The target is a fungal-type protein kinase domain-containing protein from Heliocybe sulcata, and the sequence used may represent a single domain of it.

Target sequence: MENEGARLRGRTGTWQFVSHSLLQDPSKMHTLQDDLESSFWTLLYTSLHLIPCSLSREDVAYMLRTVFDEAKWDDRIGSYVGGIEKYIMITYGKYLQRGILSGTSGIVFVAQPLNELLRSIRRLFLCWYMRIYDIGEDLSDIVRSESDKLLTSEAIIQLFKDAYTNPGWSHEIADRQEGLVPETGHDGSSKRPNAEVGEQWRKTQRISRASDATSSRLEMLDE

The starting design is a 65-residue minibinder: MSEVSREQIKELLRNLVNDPDTGEDVRELLRKNQLEIASHAASAMGLPPSYTDQVYDVIDEVLDE

The predicted pose of the binder on its target:
């Protein structure tokens, strides 16, 4: 027995990964670009849960609620809508590029190839958003050429391949066979705060993989 | 709840529009200088919605620098 309210509102389990445009207009036809954008949100969401970054746990939780769980009832449409914070993150670089709410810098993951991948994908969607919302006769050649890369999946696939083969992963994070969940309830003594970052994330990643606790911890995404 | 001054808002906006990766694209969006766009920019700078009018008032000054 499924709740009609929950179904109407969010299509359980997919709301967090839905593109900005689909969140704003539930009746919009799905396009390839919506699916490609979903891969970006999935990557970012998963990375925020699994890979240590420069934000505190409180700031990560705030970001997850604000960006990924954004939902507001729209009387005109008769449905929940969201995606404004996703639009702002893509267009203005909020959270991703540099300090925002608390005067801190943007998100920096310990894995530099991930930071580069996220920024590269974001750039493509910035140009895509400019194309679909700001279509003047003055659209620059650069915006056209970058947004044209989203007309197929090839550029996104190549960005993932380039990141995967980047040698920076092998020094910072265990290979993909070691997928660990970052520790959440730390700080018994801050005996190794961030001085030994490599040790911290390596230990966390091994524990998650060895115990398969990753699946149960990932289910906490429902909060 | 200390208030953010006009000069602090301008500095935040300069950082936004001078970003080496996206600053020129943000400048193009801001040239329309509409309240909705100012609201989005305030959010991007981490400012509450009550600052929308103050952001709106300084956009052209920053873009003309």
């Amino acid at each position: 027995m499924e709740n009609e309210g929950a179904r109407l509102r969010g299509r359980t389990g997919t709301w967090q990964f839905v593109s900005h445009s689909l969140l704003q207009d539930p009746s919009k036809m799905h396009t390839l670009q919506d699916d490609l954008e979903s891969s970006f949100w999935t990557l970012l969401y998963t990375s925020l849960h699994l890979i240590p970054c420069s934000l505190s746990r409180e700031d990560v939780a705030y970001m997850l609620r604000t960006v990924f769980d954004e939902a507001k009832w729209d009387d005109r449409i008769g449905s929940y809508v969201g995606g404004i914070e996703k639009y702002i993150m893509i267009t203005y670089g909020k959270y991703l590029q540099r300090g925002i709410l608390s005067g801190t810098s943007g998100i920096v993951f310990v894995a530099q190839p991930l930071n580069e991948l996220l920024r590269s994908i974001r750039r493509l969607f910035l140009c895509w958003y400019m194309r679909i919302y700001d279509i003047g006769e003055d659209l620059s050649d650069i915006v056209r050429s970058e947004s044209d890369k989203l007309l197929t999946s090839e550029a996104i696939i190549q960005l993932f391949k380039d990141a995967y083969t980047n040698p920076g992963w092998s020094h910072e994070i265990a290979d993909r066979q070691e997928g660990l969940v970052p520790e959440t309830g730390h700080d018994g003594s801050s005996k190794r705060p961030n001085a030994e970052v490599g040790e911290q994330w390596r230990k966390t990643q091994r524990i998650s993989r060895a115990s398969d606790a990753t699946s149960s911890r990932l289910e906490m995404l429902d909060e | 709840m200390s208030e953010v001054s006009r000069e602090q808002i301008k500095e935040l906006l300069r950082n936004l529009v001078n970003d080496p990766d996206t600053g020129e694209d943000v400048r193009e969006l801001l040239r329309k200088n509409q309240l909705e766009i100012a609201s989005h920019a305030a959010s991007a700078m981490g400012l509450p919605p009550s600052y929308t009018d103050q952001v709106y008032d300084v956009i052209d000054e920053v873009l003309d620098e």

The site comprises two helical stretches of the target, around Tyr92 and Leu126, and a loop carrying Lys94 and Arg98. Three binder helices face it, and residue numbers above 65 always refer to the target. At the start, binder Leu16, Val26, His40, Ala41 and Ala44 surround Tyr92, while Asp19 and Asp25 form salt bridges with Arg98 and Arg123, respectively. All structures and binding effects here are computed, and experiments would be needed to confirm them. Each mutant is built on and compared with the working design, the best one so far.

The Ala41Leu/Met45Leu mutant is a poorer predicted binder. In helix 3, Ala41 rests against target Tyr92, whereas Met45 has no consistent partner. The mutant cannot be placed reliably on the target, so its contacts are unknown. Leucine may fit poorly in the space alanine occupies.

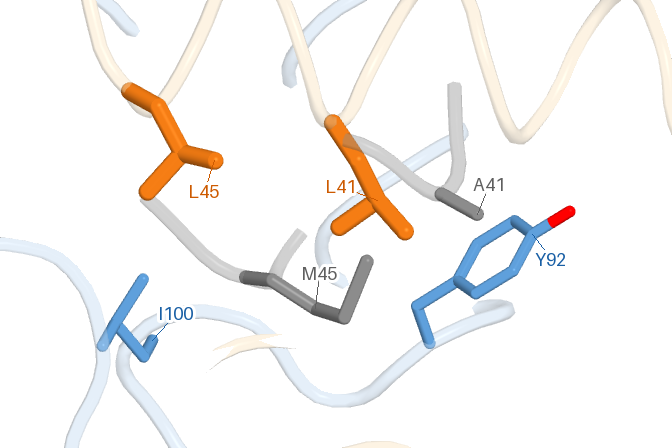
Ala41Leu and Met45Leu overlaid on the earlier pose near target Tyr92 and Ile100, with old side chains gray, new ones orange and target residues blue. Throughout, dashed lines are the polar contacts of just the one model drawn; only those that persist from model to model count as bonds in the text.

With Lys32Asn and Ser43Asp, predicted binding is reduced. Lys32 in helix 2 only grazes target Asp134, but Ser43 in helix 3 hydrogen-bonds to Glu85 and Lys94. No dependable pose emerges. Repulsion between the new aspartate and Glu85 is one possible cause, and the starting design is kept.

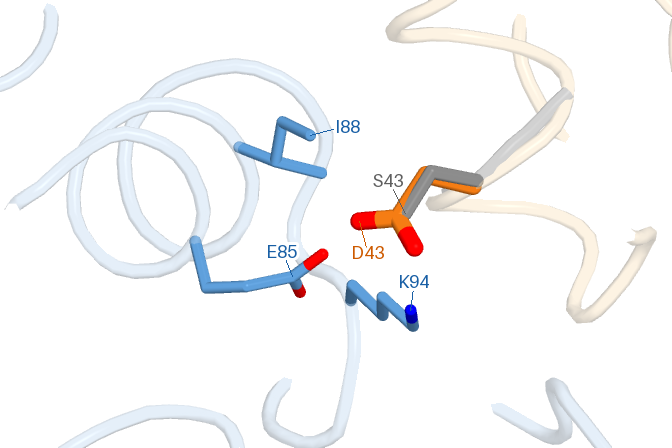
Ser43Asp overlaid on the earlier pose beside target Glu85, Ile88 and Lys94.

Leu16Val with Asp25Leu is predicted to stabilize the complex substantially, and this mutant becomes the working design. In helix 2, Asp25 pairs with Arg123 but also lies against nonpolar Leu126 and Met130. Leu25 gives up the salt bridge and packs against Leu126 and Cys127, probably a better match for this hydrophobic patch. In helix 1, Val16 keeps Tyr92 and exchanges Arg98 for Ile100. Binder Asn15 gains a hydrogen bond to the Gly99 backbone, while the Asp19–Arg98 and Ser43–Glu85 interactions disappear. The share due to each substitution is unresolved.

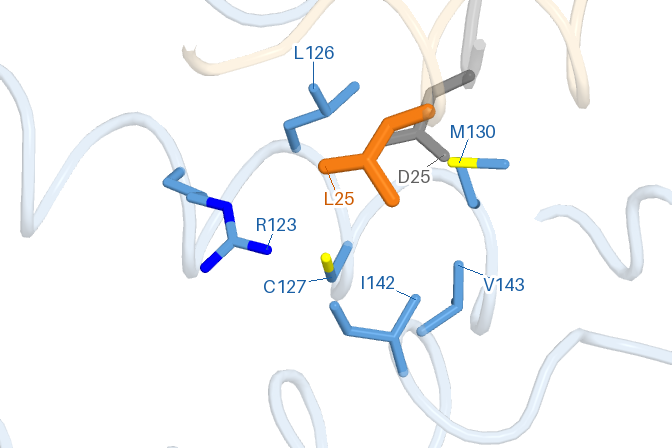
Asp25Leu among target Arg123, Leu126, Cys127, Met130, Ile142 and Val143.

The Leu25Arg/Glu28Asp mutant is a much poorer predicted binder, with no reliable placement. Arginine would put a positive charge on the hydrophobic patch, close to target Arg123. One turn along helix 2, Glu28 lies against Met130 and hydrogen-bonds to Ser140, which the shorter aspartate may fail to reach.

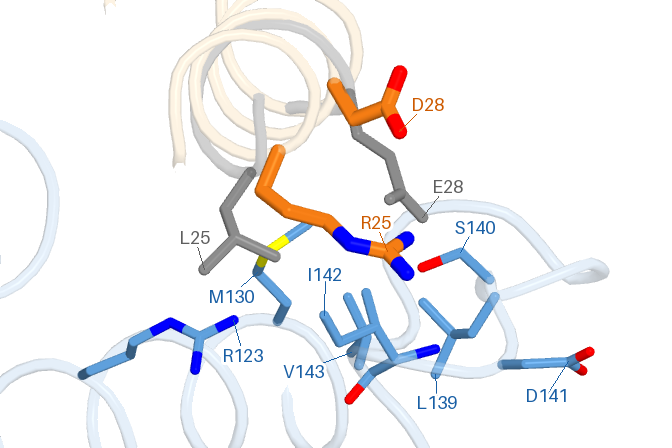
Leu25Arg and Glu28Asp overlaid on the earlier pose near target Arg123, Met130 and Ser140.

Glu28Gln together with Ala41Pro reduces predicted binding. Gln28 loses the hydrogen bonds to Ser140 and only brushes Met130. Pro41 no longer holds against Tyr92, and binder His40 leaves Tyr87 and Tyr92 for Ile84. Proline lacks the amide hydrogen that a helix relies on, so it may distort helix 3.

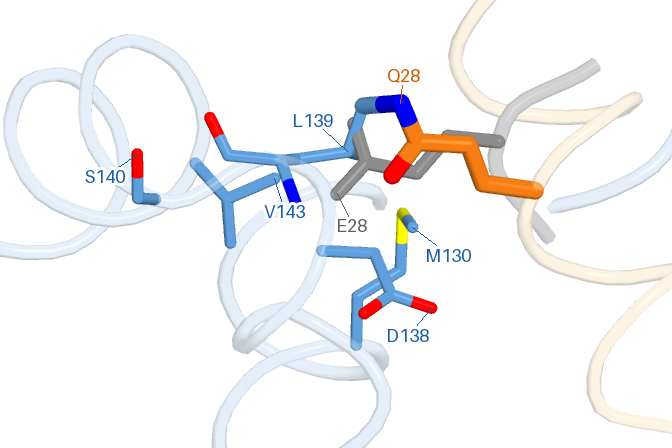
Glu28Gln beside target Met130, Asp138 and Ser140.

For Leu12Ile with Ala44Glu, predicted binding is greatly reduced. Leu12 in helix 1 lies at the fringe of the target loop around Ile100, while Ala44 in helix 3 sits directly against Tyr92. The mutant's position is uncertain, but a long, charged side chain plausibly fits badly where a methyl group meets the ring.

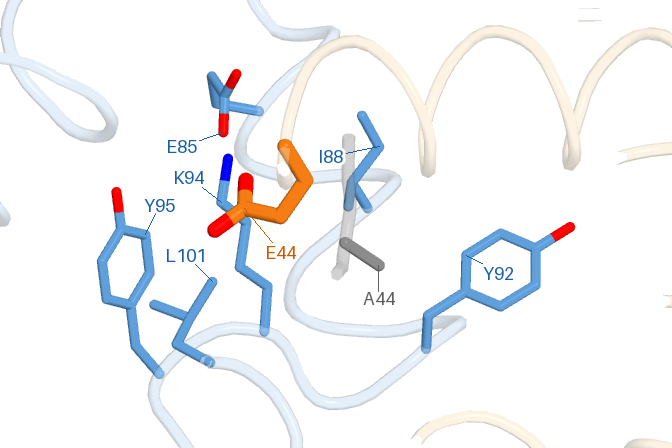
Ala44Glu overlaid on the earlier pose near target Glu85, Ile88, Tyr92 and Lys94.

Glu28Arg and Ala44Lys are predicted to destabilize the complex strongly, and no trustworthy pose is obtained. Arginine removes the carboxylate that bonds to Ser140, and lysine replaces the small contact with Tyr92. Since mutants with either charge at position 44 fare badly, size or polarity may matter more than the sign of the charge.

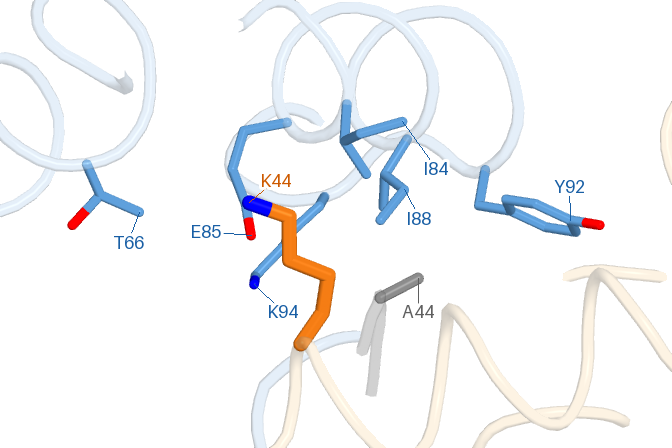
Ala44Lys overlaid on the earlier pose near target Glu85, Ile88, Tyr92 and Lys94.

The Asp21Asn/Gly46Ala mutant is a far poorer predicted binder and has no well-defined placement. Both positions are in binder loops, with Asp21 against target Arg119 and Gly46 just reaching Leu101. These modest contacts do not explain the loss. Glycine permits backbone angles that alanine disfavors, which could matter just after helix 3.

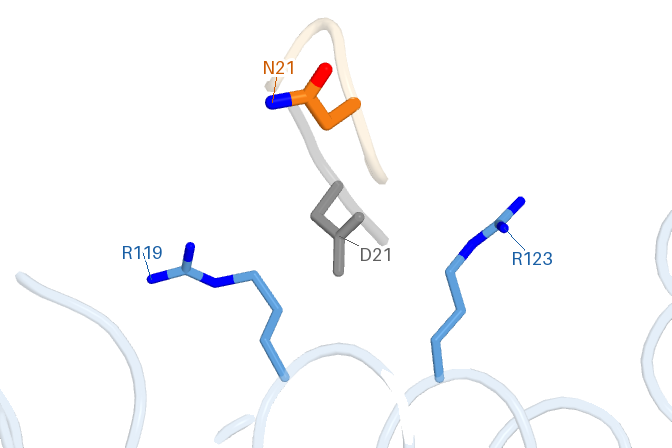
Asp21Asn overlaid on the earlier pose beside target Arg119 and Arg123.

Ile37Glu with Ser43His improves predicted binding, and both substitutions enter the working design. In helix 3, Ile37 makes only slight contact with Tyr92, whereas Glu37 hydrogen-bonds to Tyr87 and Tyr92 and packs against Tyr87. A carboxylate is a good acceptor for tyrosine hydroxyls. His43 trades the serine's bonds to Lys94 for a hydrogen bond to Glu85 and packing against Glu85 and Ile88. Either change could contribute.

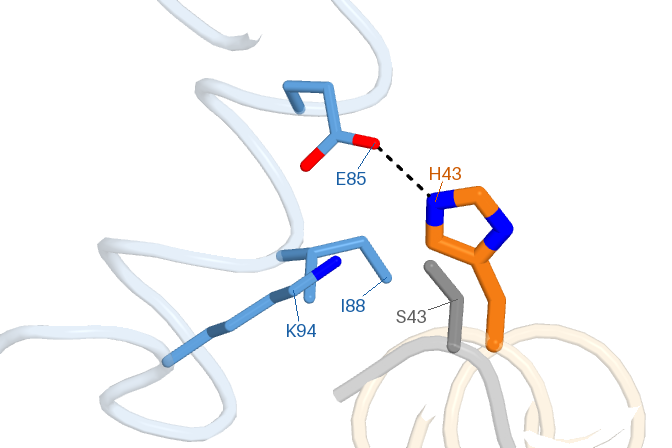
Ser43His beside target Glu85, Ile88 and Lys94.

With Glu37Trp and Ala44Gln, predicted binding falls sharply. Trp37 touches both tyrosines but forms none of the glutamate's hydrogen bonds. Gln44 contacts Ile88 in place of Tyr92 and Ile100. The binder shifts, and helix 1 loses its contacts with Gly99 and Ile100, suggesting that the larger side chains disturb the close fit.

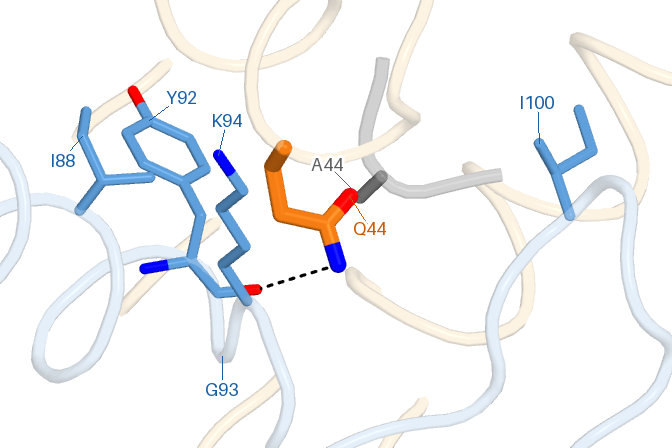
Ala44Gln near target Ile88, Tyr92, Lys94 and Ile100.

The Asp21Glu/Glu37Trp mutant is a much poorer predicted binder. Glu21 preserves the salt bridge that Asp21 makes with Arg119 in the working design, along with the backbone hydrogen bond to Arg123. Trp37 again packs against the tyrosines without bonding to them, and binder Leu29 loses Thr91. The contacts point toward tryptophan, although they do not rule out a cost from Glu21.

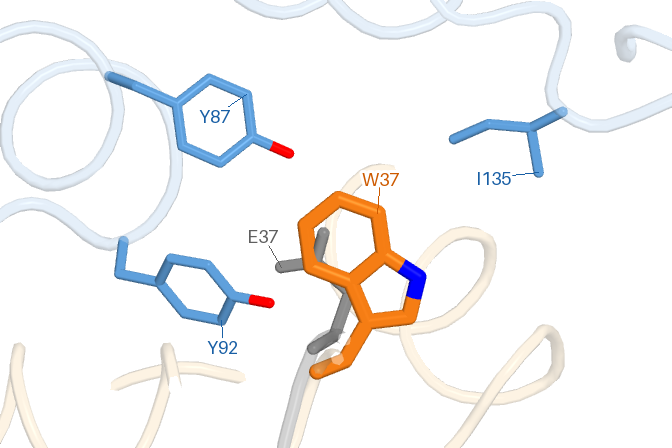
Glu37Trp beside target Tyr87, Tyr92 and Ile135.

His40Leu plus Ala44Gln is predicted to destabilize the complex. His40 in helix 3 spans Tyr87, Ile88 and Tyr92, but Leu40 retains only Tyr87. Gln44 moves from Tyr92 and Ile100 to Ile88 and Lys94. Both positions therefore lose Tyr92, a likely reason for the decline.

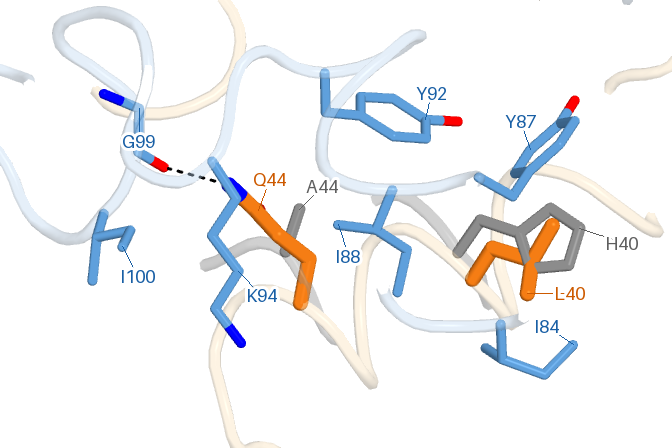
His40Leu and Ala44Gln near target Tyr87, Ile88, Tyr92, Lys94 and Ile100.

Asp21Pro with Glu37Gly leaves predicted binding essentially unchanged, and the working design is retained. Pro21 loses the salt bridge but still touches Arg119 and keeps the backbone bond to Arg123. Gly37 gives up the tyrosine hydrogen bonds. The binder repositions, with Asn15 and Val16 bonding to Gln97 and Thr22 to Arg122, which may compensate. Neither carboxylate appears indispensable, so the tryptophan mutants may suffer from bulk more than from lost bonds.

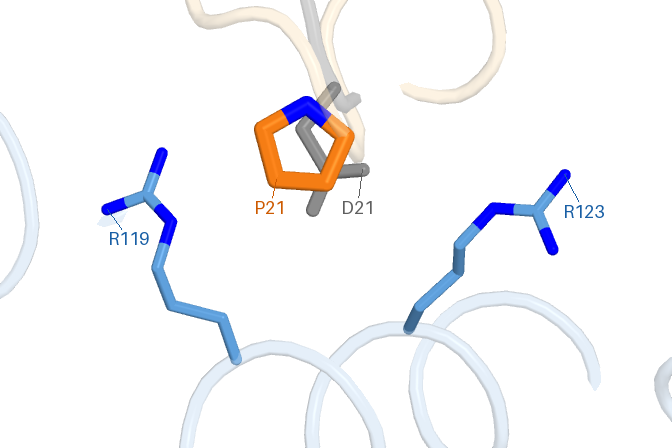
Asp21Pro beside target Arg119 and Arg123.

The Leu29Ile/His43Ser mutant is a better predicted binder and becomes the working design. Ile29 in helix 2 has the same partners as leucine: Thr91, Met130 and Ile135. The restored Ser43 bonds to Lys94 and drops the histidine's contacts with Glu85 and Ile88. As the pose adjusts, Leu25 adds Met130, the Met45 backbone bonds to Ser102, Val16 moves from Tyr92 to Arg98, and Asn15 releases Gly99. The gain may come from this overall reseating, and it shows that His43 is dispensable in this background.

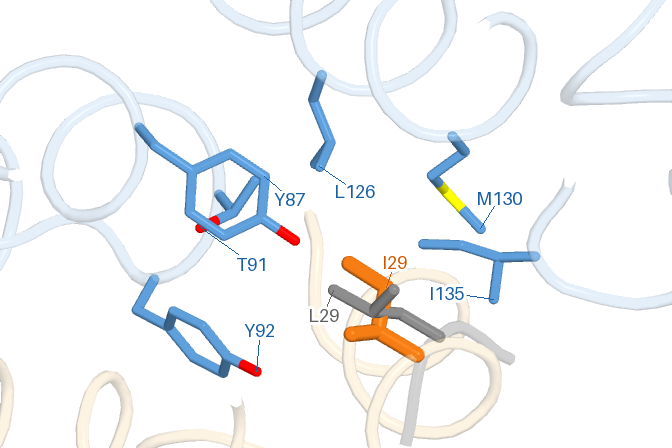
Leu29Ile among target Tyr87, Thr91, Tyr92, Leu126, Met130 and Ile135.

For Leu12Ile with Ala41Ser, predicted binding is reduced. Ile12 packs against Ile100, where leucine only skims Ser102 and Gly103, and Ser41 still meets Tyr92. Binder Val16 switches from Arg98 to Ile100, and Asp19 loses a hydrogen bond to Gln97 as Thr22 gains one. These exchanges offer no clear explanation, though a hydroxyl may suit the ring less well than a plain methyl group.

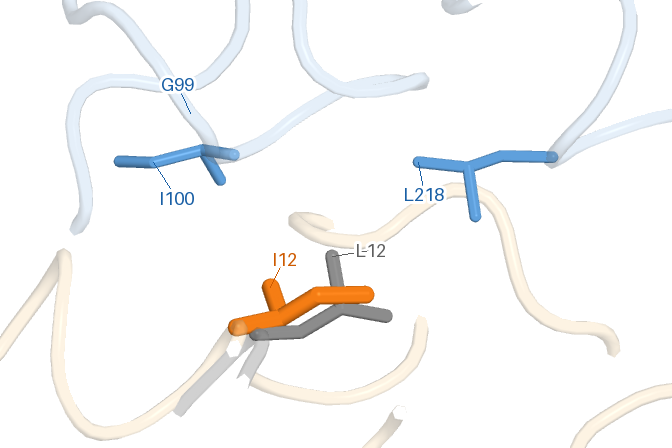
Leu12Ile near target Gly99 and Ile100, with the old binder overlaid on the new pose.

Asp21Glu and Ala41Gly are predicted to destabilize the complex severely, leaving its geometry uncertain. In the working design, Asp21 bonds to Arg123 through its backbone, which glutamate could also do. Glycine removes the methyl group that touches Tyr92 and tends to loosen helices, making it a plausible cause.

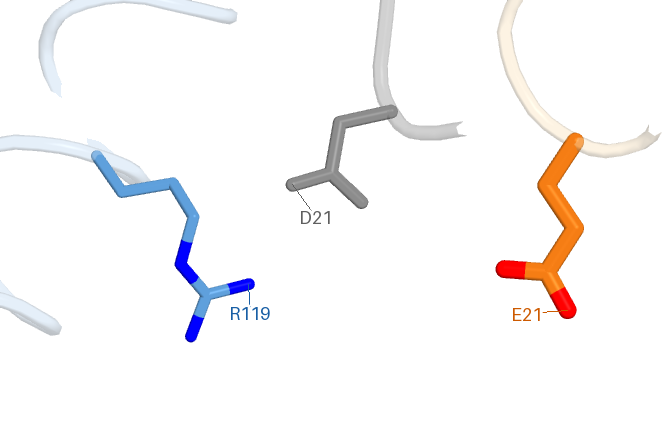
Asp21Glu overlaid on the earlier pose beside target Arg119.

The Ala41Gly/Gly46Val mutant is a far poorer predicted binder, and it too lacks a credible pose. Position 41 again loses its side chain. Gly46 has only marginal contact with Ile100 and Ser102, so any harm from valine may arise from restricting the loop backbone.

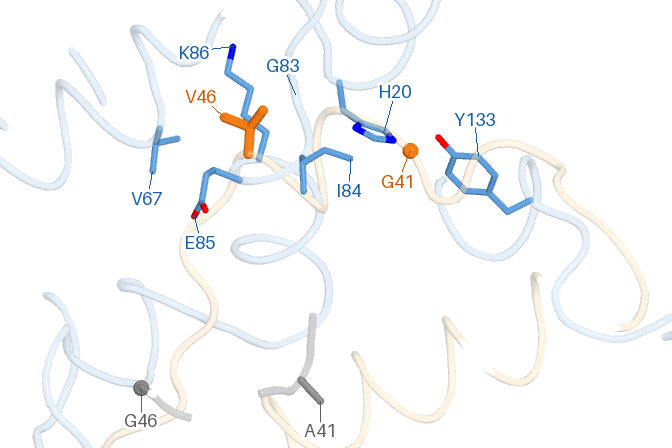
Ala41Gly and Gly46Val overlaid on the earlier pose, with target Ile84, Glu85, Lys86 and Tyr133 among the residues drawn.

Val16Glu combined with Ala41Met reduces predicted binding. Glu16 leaves Arg98 for Tyr92 and forms no salt bridge, so its charge may go uncompensated. Met41 keeps the Tyr92 contact, but Met45 loses its backbone bond to Ser102, perhaps because the longer side chain at position 41 nudges helix 3.

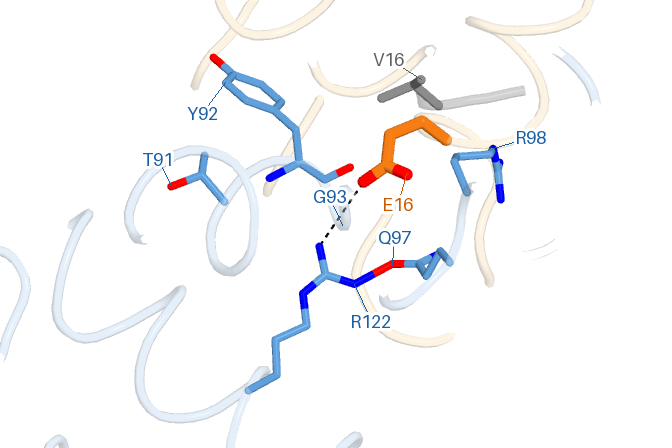
Val16Glu near target Tyr92, Gln97, Arg98 and Arg122.

The best design overall carries Leu16Val, Asp25Leu, Leu29Ile and Ile37Glu, with position 43 back to serine. It is a much better predicted binder than the starting design, and its interface is modelled with confidence.

Its sequence is: MSEVSREQIKELLRNVVNDPDTGELVREILRKNQLEEASHAASAMGLPPSYTDQVYDVIDEVLDE

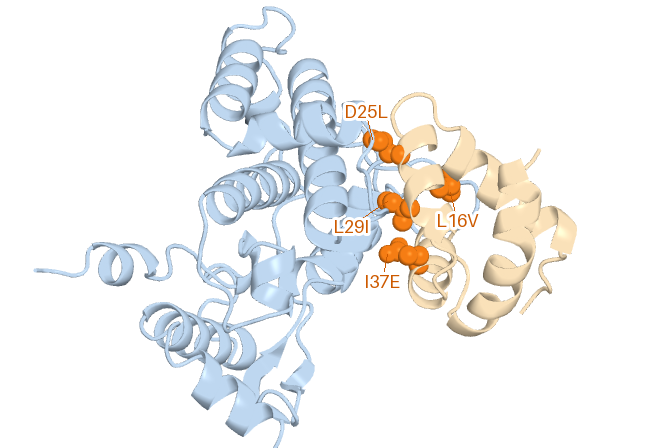
The whole final complex, with the target pale blue, the binder pale orange and side chains that differ from the start as orange spheres.

The predictions favor a binder that encloses target Tyr92 and covers the neighboring hydrophobic patch, although paired substitutions make each position's role an inference. Binder Val26, Leu30, His40, Ala41 and Ala44 pack around the tyrosine, with His40 also reaching Tyr87 and Ile88. Alanine is favored at 41 and 44, as every mutant that replaces either is a poorer predicted binder. Aliphatic side chains suit positions 25 and 29, where leucine and isoleucine together cover Thr91, Leu126, Cys127, Met130 and Ile135. Glu28 supports this packing at Met130, and Val16 rests against Arg98.

Polar contacts appear more adaptable. Glutamate at 37 bonds to both tyrosines, though glycine is tolerated there alongside Pro21, and serine or histidine can serve at 43. The predictions argue against charge at positions 16, 25 and 44, aspartate at 43, tryptophan at 37, and replacing Glu28, His40 or Gly46. Overall, they favor close nonpolar packing over retaining the starting salt bridges.